The target is an Spx/MgsR family RNA polymerase-binding regulatory protein from Spirosomataceae. Its binding site spans helices, strands and loops, and mixes hydrophobic side chains with charged ones. The binder is a 124-residue nanobody, whose loops CDR1, CDR2 and CDR3 face this surface.

Target sequence: MITIYGIPNCDMIKKTMDWFKANNIVYQFHDYRKEGISAEKLKEWISQAPLDKVFNKNSTTYKELPEEVKNAIVDEESAIKAMMESTSIIKRPIVDDNGKLMVVGFKADQFKVIFTPDAQ

Starting nanobody: EVQLVESGGGLVQPGGSLRLSCAASRFLFYFPFTYWVRQAPGKGLEWVSEINVILDNTKYPDSVKGRFTISRDNAKNTLYLQMNSLRPEDTAVYYCAARRIFYSGRTRIIEEYRGQGTLVTVSS

Structure prediction before any mutation:
Amino acid sequence: MITIYGIPNCDMIKKTMDWFKANNIVYQFHDYRKEGISAEKLKEWISQAPLDKVFNKNSTTYKELPEEVKNAIVDEESAIKAMMESTSIIKRPIVDDNGKLMVVGFKADQFKVIFTPDAQ
Amino acid sequence: EVQLVESGGGLVQPGGSLRLSCAASRFLFYFPFTYWVRQAPGKGLEWVSEINVILDNTKYPDSVKGRFTISRDNAKNTLYLQMNSLRPEDTAVYYCAARRIFYSGRTRIIEEYRGQGTLVTVSS
Repeated sequence: MITIYGIPNCDMIKKTMDWFKANNIVYQFHDYRKEGISAEKLKEWISQAPLDKVFNKNSTTYKELPEEVKNAIVDEESAIKAMMESTSIIKRPIVDDNGKLMVVGFKADQFKVIFTPDAQ
Repeated sequence: EVQLVESGGGLVQPGGSLRLSCAASRFLFYFPFTYWVRQAPGKGLEWVSEINVILDNTKYPDSVKGRFTISRDNAKNTLYLQMNSLRPEDTAVYYCAARRIFYSGRTRIIEEYRGQGTLVTVSS
């Protein structure tokens, strides 16, 4: 089962959902704001990709953290705590298939390679 | 379809190194999940490395971690396995494989291709 993680009023999330609908792929949506995120899910993703693929250093929330707080984020454990405290520090969309991390971010040509290889 | 051809196997002494290559006929770019498996004489298949080019991630079981390195060159349609500090228990036929998944509605379809293998013998 495909699950799209993000925030429903984000343009990239809308593009992701529209892409899956247009390609006739069934998905569930996980709203970070309504449902939060578990440490276990974050650990699962970080085991499959480098931390910087999941952790959004470009978010306004991260950039506005005090420097001493940023300097305390030094390992996976502290990064997970930060992302659980503010899900805006988590990249979106994240597309997960029953725990398998499929892709981070919306890139239509990359989605085609991952999800619909017939077009090759 | 894609055809996968492994090369670089041979006889090597314990502590030695080998680099395996896997040439794809085409389409390696379209297989985000590529990996190596091995089969020792009289044993089942054992996964030994995986590379995911979408996520920039590599994985290894504890038996080879720190000694084996998977890499991939999409421009050359080639997957590599660098094997260092080889041990007699690494003796096996090594296969490269490419996997992709596509979806239709709720249906998940897996396509997987595997080469013919290349023999690695680690012996003094």

All structures and binding effects described here are computed predictions, not measurements. Residues are numbered sequentially along each chain, without an antibody numbering scheme. The variants form a ranked series in which each round is compared with the parent, the best design so far, and only an improvement is carried forward.

The first round combines F29M in CDR1, K59N in CDR2 and I101E in CDR3. Once these are introduced, the predicted interaction with the target weakens. In the parent, binder F29 rests on target V113, binder K59 on target Q48, and binder I101 grazes target I114 and F115. The variant cannot be placed reliably, and no single mutation can be blamed.

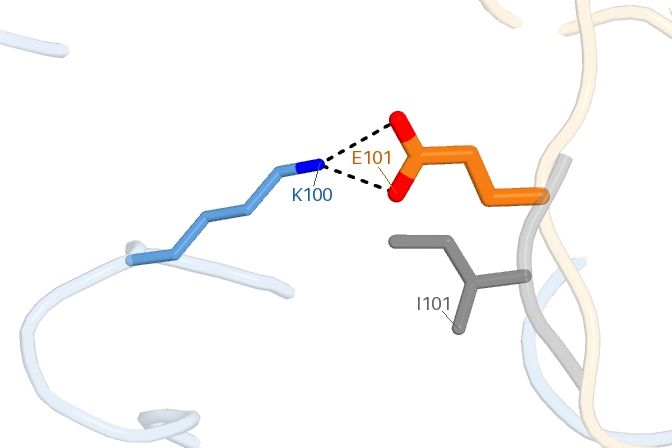
I101E is shown with target K100, with the old side chain gray, the new one orange and the target blue. Each close-up shows one of several predicted models, with close polar atoms joined by dashes; the discussion ignores those that don't recur across predictions.

With L55I in place in CDR2, predicted binding falls. The leucine lies against target A49 and L101, whereas the variant's position is uncertain. Isoleucine is just as hydrophobic but branches closer to the backbone, which suggests that shape matters here.

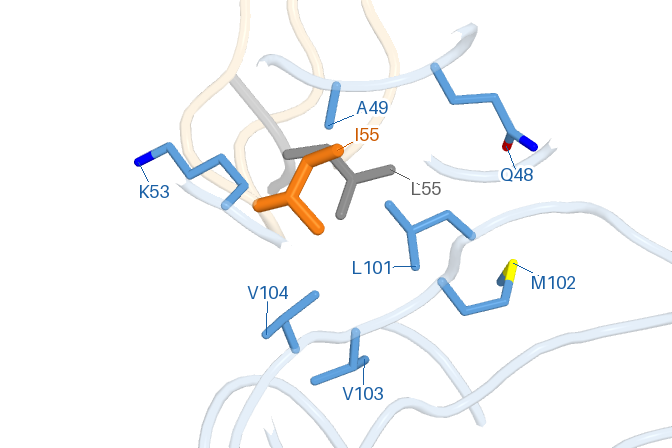
L55I is shown with target A49, K53, L101 and V103.

Following F29W in CDR1, the modelled complex is less stable. The parent's phenylalanine contacts target V113. A larger ring may fit poorly there, although there is no dependable structure of the variant to confirm it.

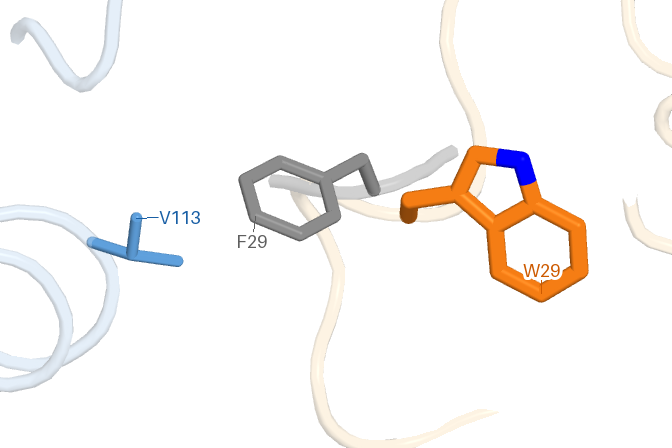
F29W is shown with target V113.

The Y30R variant's predicted engagement with the target intensifies greatly. This CDR1 tyrosine leans on target Q120. Arginine instead lies against target V113 and D118, forms a salt bridge with the latter, and hydrogen-bonds to the target backbone at V113, T116 and P117. Its positive, donor-rich tip plausibly suits this acidic stretch and its exposed carbonyls. Binder R100 also gains a hydrogen bond to the backbone of target T116, while binder G105 loses its backbone bonds to target N24 and V26. Y30R becomes the parent.

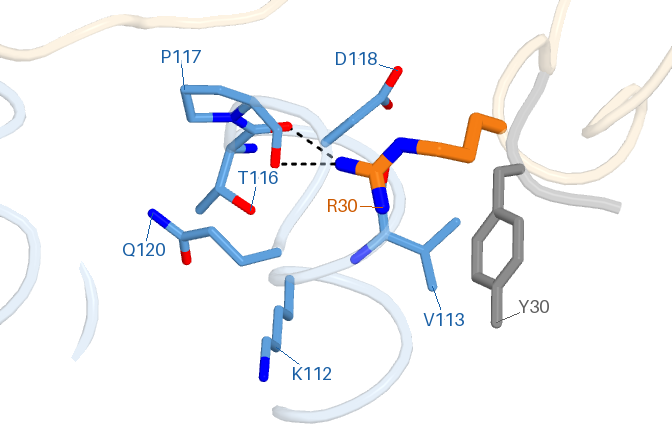
Y30R is shown with target V113, T116, P117, D118 and Q120.

Once L55E is introduced in CDR2, the predicted interaction weakens sharply. In this parent the leucine sits among target A49, L101 and V103, and the variant has no trustworthy placement. Burying a charge there is probably costly. Together with L55I, this implies that the patch needs both hydrophobicity and a matching shape.

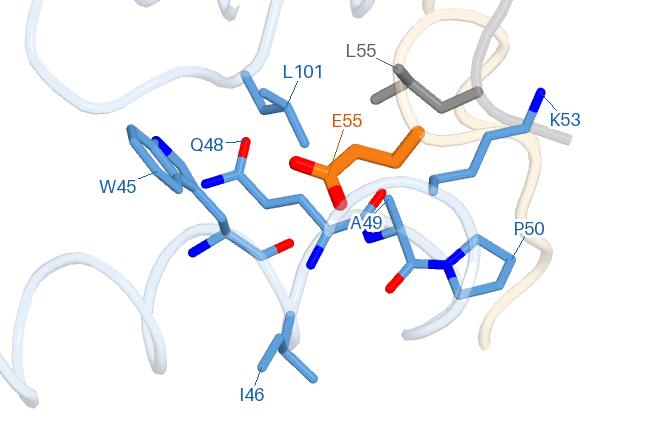
L55E, laid onto the parent's pose, is shown with target A49, P50, K53 and L101.

With R99T, R100L and G105N in place in CDR3, computed binding falls steeply. Binder R99 sits near the like charge of target K100, and binder G105 only brushes target N24 and I25. Binder R100, however, forms a salt bridge with target D118 and bonds to the backbone of target T116. Losing these may outweigh any relief from repulsion, but the mutations are confounded and the new geometry is uncertain.

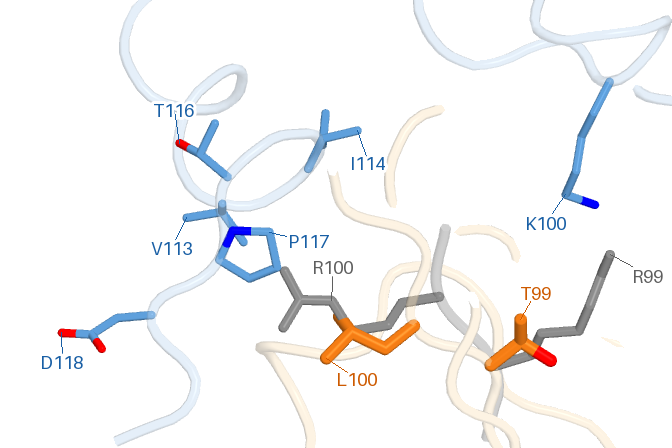
R100L and R99T are shown with target K100, T116 and D118.

Following F29W in CDR1 and Y103A in CDR3, the complex is predicted to be far less stable. Binder Y103 nestles against target I2, I25 and D97, hydrogen-bonds to that aspartate, and pairs its backbone with target F115. Alanine lacks both ring and hydroxyl, and no convincing arrangement emerges. Their loss probably matters, although F29W was already unfavorable alone in an earlier parent.

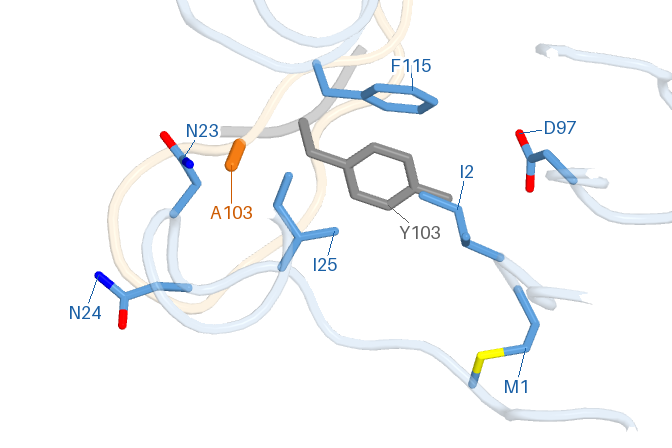
Y103A is shown with target I2, I25, D97 and F115.

The R108Y variant's engagement with the target is expected to fade markedly. This CDR3 arginine lies along target D97 and forms a salt bridge with it. The variant cannot be positioned with confidence, but a neutral tyrosine cannot supply that charge pairing, a likely reason for the loss.

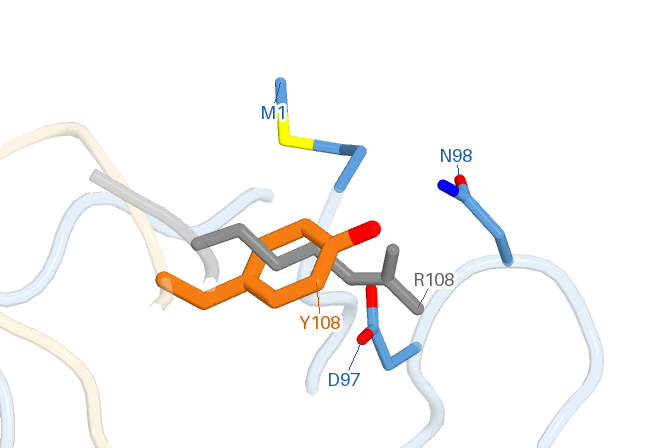
R108Y is shown with target M1, D97 and N98.

Once F102R is introduced in CDR3, the predicted interaction persists essentially unaltered. The phenylalanine covers target F115, T116 and P117, of which arginine keeps only T116. Elsewhere, binder Y103 gains contact with target M102 and F115 and binder S104 bonds to target D118, while binder F29 and R30 release target V113. These shifts may cancel out, and the parent keeps F102.

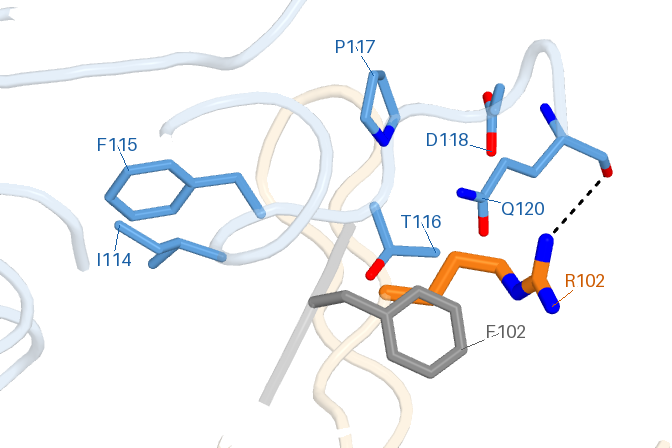
F102R is shown with target F115, T116, P117 and D118.

With N57I in place in CDR2, modelled binding falls. Asparagine touches target Q48, A49 and P50 and hydrogen-bonds to the Q48 backbone. Isoleucine touches target A49, P50 and K53, but its side chain cannot make that bond. Binder F29 and R30 also lose target V113, and new contacts elsewhere apparently fail to compensate.

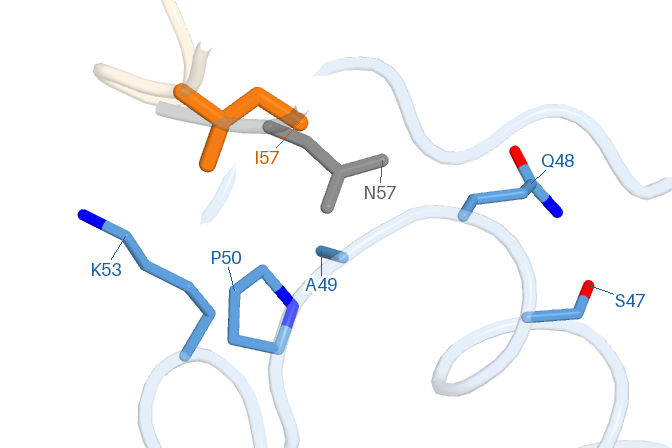
N57I is shown with target Q48, A49, P50 and K53.

Following F33W in CDR1 and N52W in CDR2, the computed complex is less stable. Binder N52 scarcely reaches target L101, whereas W52 contacts target K100, M102 and I114 and bonds to the target backbone. Meanwhile, binder position 33 loses target M102, and binder R30 loses its bonds to target V113 and T116. The added bulk may win contacts at the expense of more useful ones.

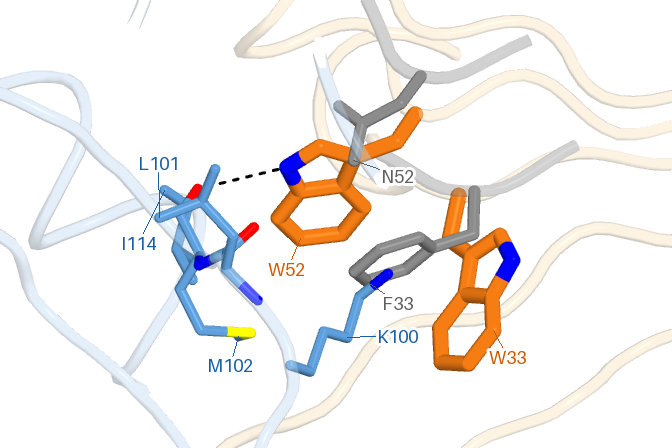
N52W and F33W are shown with target K100, L101, M102 and I114.

For the variant with R30S in CDR1 and I101F in CDR3, predicted engagement intensifies. Serine gives up the arginine's salt bridge and hydrogen bonds and only skims target V113. The phenylalanine keeps isoleucine's contact with target M102 and adds target K100. Binder Y103 gains target M102 and F115, and binder R99 no longer sits close to the positive target K100. Better CDR3 seating may explain the gain, though this round isolates neither mutation. Both enter the parent.

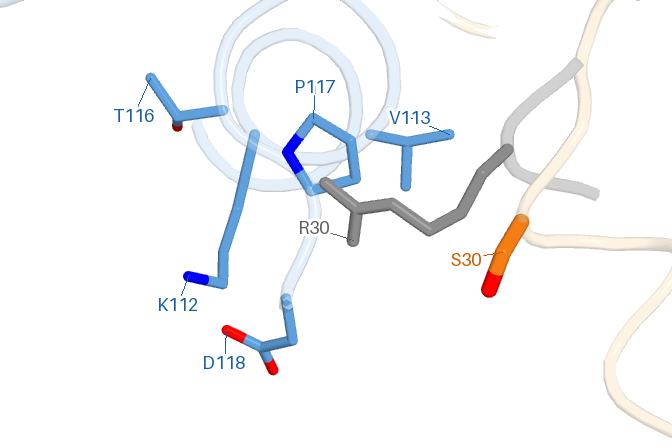
R30S is shown with target V113, T116, P117 and D118.

Once F33W is introduced alone, the predicted interaction strengthens. In this parent the CDR1 phenylalanine reaches only target K100, while tryptophan spans target K100 and M102. Its broader ring probably covers more of these long side chains. The earlier loss with F33W may therefore reflect N52W or the different parent. W33 is carried forward.

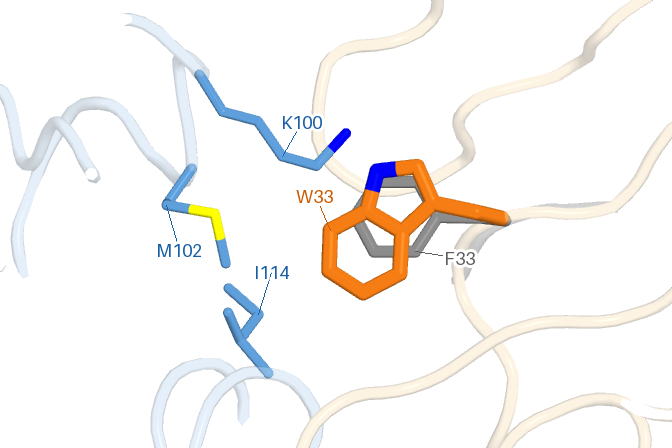
F33W is shown with target K100, M102 and I114.

With P32M and W33Q in CDR1 and Y103F in CDR3, expected binding drops a long way. The mutations replace the proline resting on target V113, the ring covering target K100 and M102, and the tyrosine whose hydroxyl can bond to target D97. Any of these could matter, and the variant's placement is too doubtful to say which.

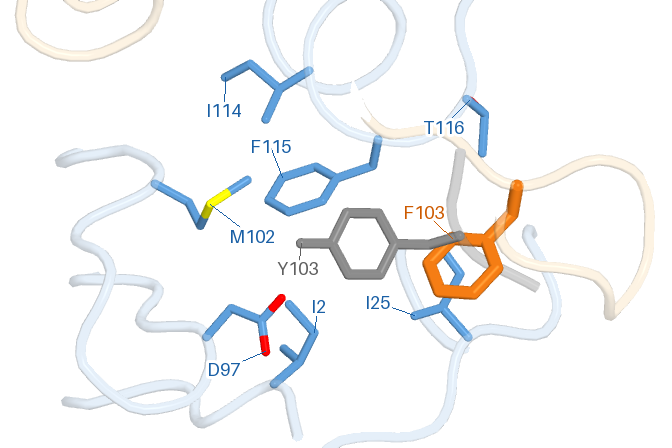
Y103F, laid onto the parent's pose, is shown with target I2, I25, D97 and F115.

Following R100E, G105N and R106N in CDR3, the modelled complex is much less stable. Binder R100 touches target P117, whereas glutamate finds no lasting partner. Binder N105 retains the backbone bonds to target N24 and V26, and binder N106 still meets target V26. The backbone pairing of binder Y103 shifts from target F115 to T116 and D118. Charge reversal near the acidic target D118 is a plausible cause, but it is not tested alone.

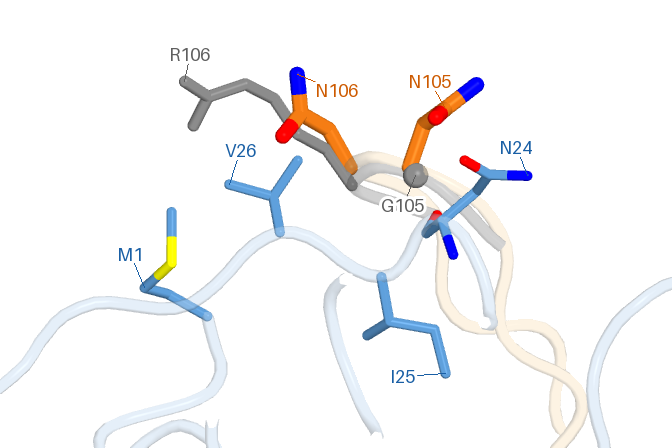
G105N and R106N are shown with target N24, I25 and V26.

The S30R variant's engagement is predicted to fade. Serine hardly meets target V113, and arginine restores the salt bridge with target D118, so the contacts alone do not explain the loss. The backbone hydrogen bonds seen with Y30R do not return, which suggests that arginine's value in CDR1 depends on its surroundings.

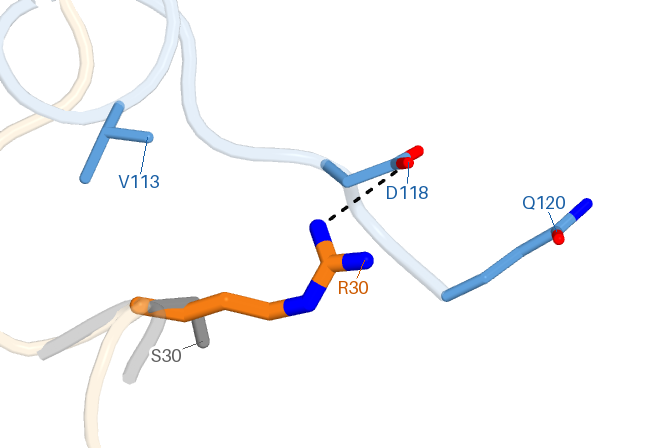
S30R is shown with target V113, D118 and Q120.

Once F101M is introduced in CDR3, the computed interaction stays about the same. Methionine keeps the contact with target K100 but loses target M102, and binder P32 leaves target V113. An aromatic ring seems dispensable here, though the parent is retained.

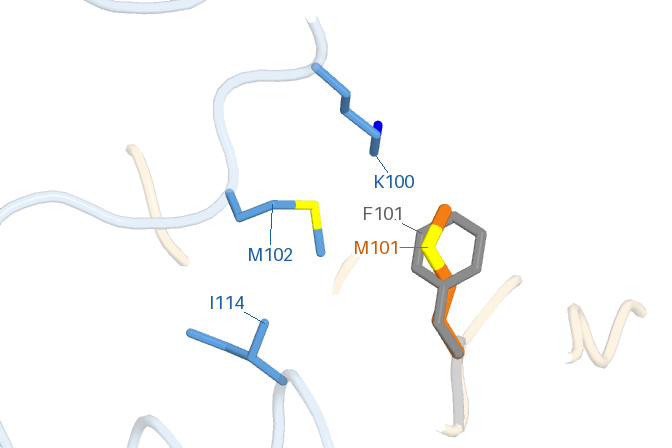
F101M is shown with target K100, M102 and I114.

With F29E in CDR1 and F101I and S104K in CDR3, predicted binding rises. Binder E29 settles against target V113, which the phenylalanine only grazes in this parent. Binder I101 touches target K100 and M102 more lightly than the ring does, and binder K104 trades serine's faint contact with target N24 for no steady partner. Binder S30 gains target V113 and P117, and binder P32 moves from target V113 to I114, while some packing against target Q110 and D97 is lost. A reseated CDR1 may be responsible, but the credit belongs to the set, and all three mutations are kept.

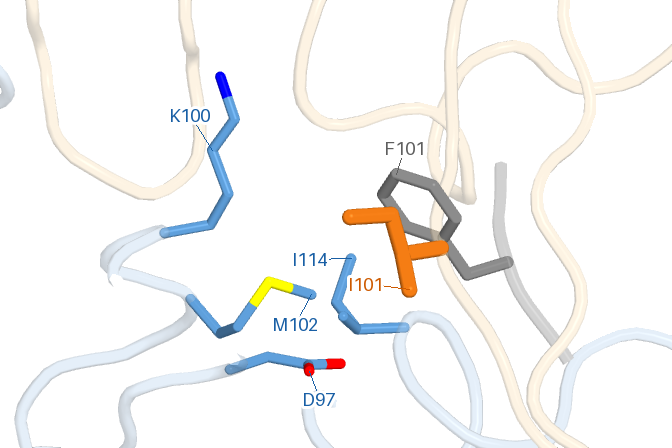
F101I is shown with target D97, K100, M102 and I114.

This last variant is the best overall, with a confidently modelled interface and far better predicted binding than the start. It carries F29E, Y30S, F33W and S104K, with position 101 back to isoleucine.

Final nanobody: EVQLVESGGGLVQPGGSLRLSCAASRFLESFPWTYWVRQAPGKGLEWVSEINVILDNTKYPDSVKGRFTISRDNAKNTLYLQMNSLRPEDTAVYYCAARRIFYKGRTRIIEEYRGQGTLVTVSS

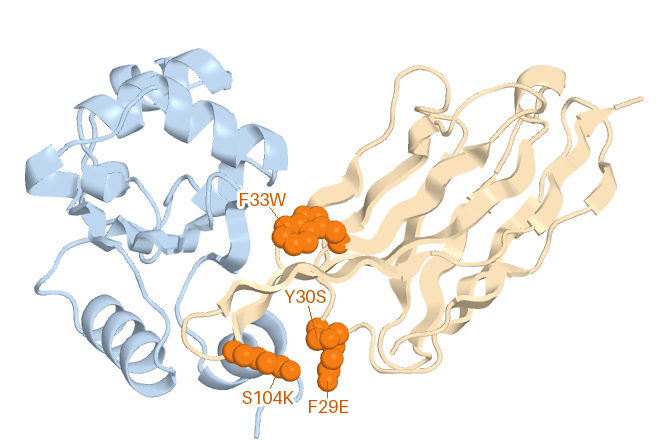
The final complex shows the target in pale blue and the binder in pale orange, with side chains that differ from the start as orange spheres.

Against this target, the predictions favor well-fitted hydrophobic contacts bordered by specific polar ones. In CDR2, they favor leucine at 55 against target A49 and L101, and asparagine at 57 to bond with the backbone of target Q48. In CDR3, they favor arginine at 108 opposite target D97. Tyrosine at 103, between target I2, I25 and D97, and arginine at 100, near target D118, also look important, though that evidence comes from combined mutations. Binder positions 101 and 102 tolerate some change.

In CDR1, the predictions favor tryptophan at 33 when it can span target K100 and M102. Binder position 30 depends on context: arginine beats tyrosine when it reaches the target backbone, but serine beats arginine in the later parent. Binder E29 and K104 are supported only as part of a set. The predictions disfavor charge or early branching at binder position 55, isoleucine at 57, tryptophan at 29 and probably at 52, and removing the positive charges at 100 and 108.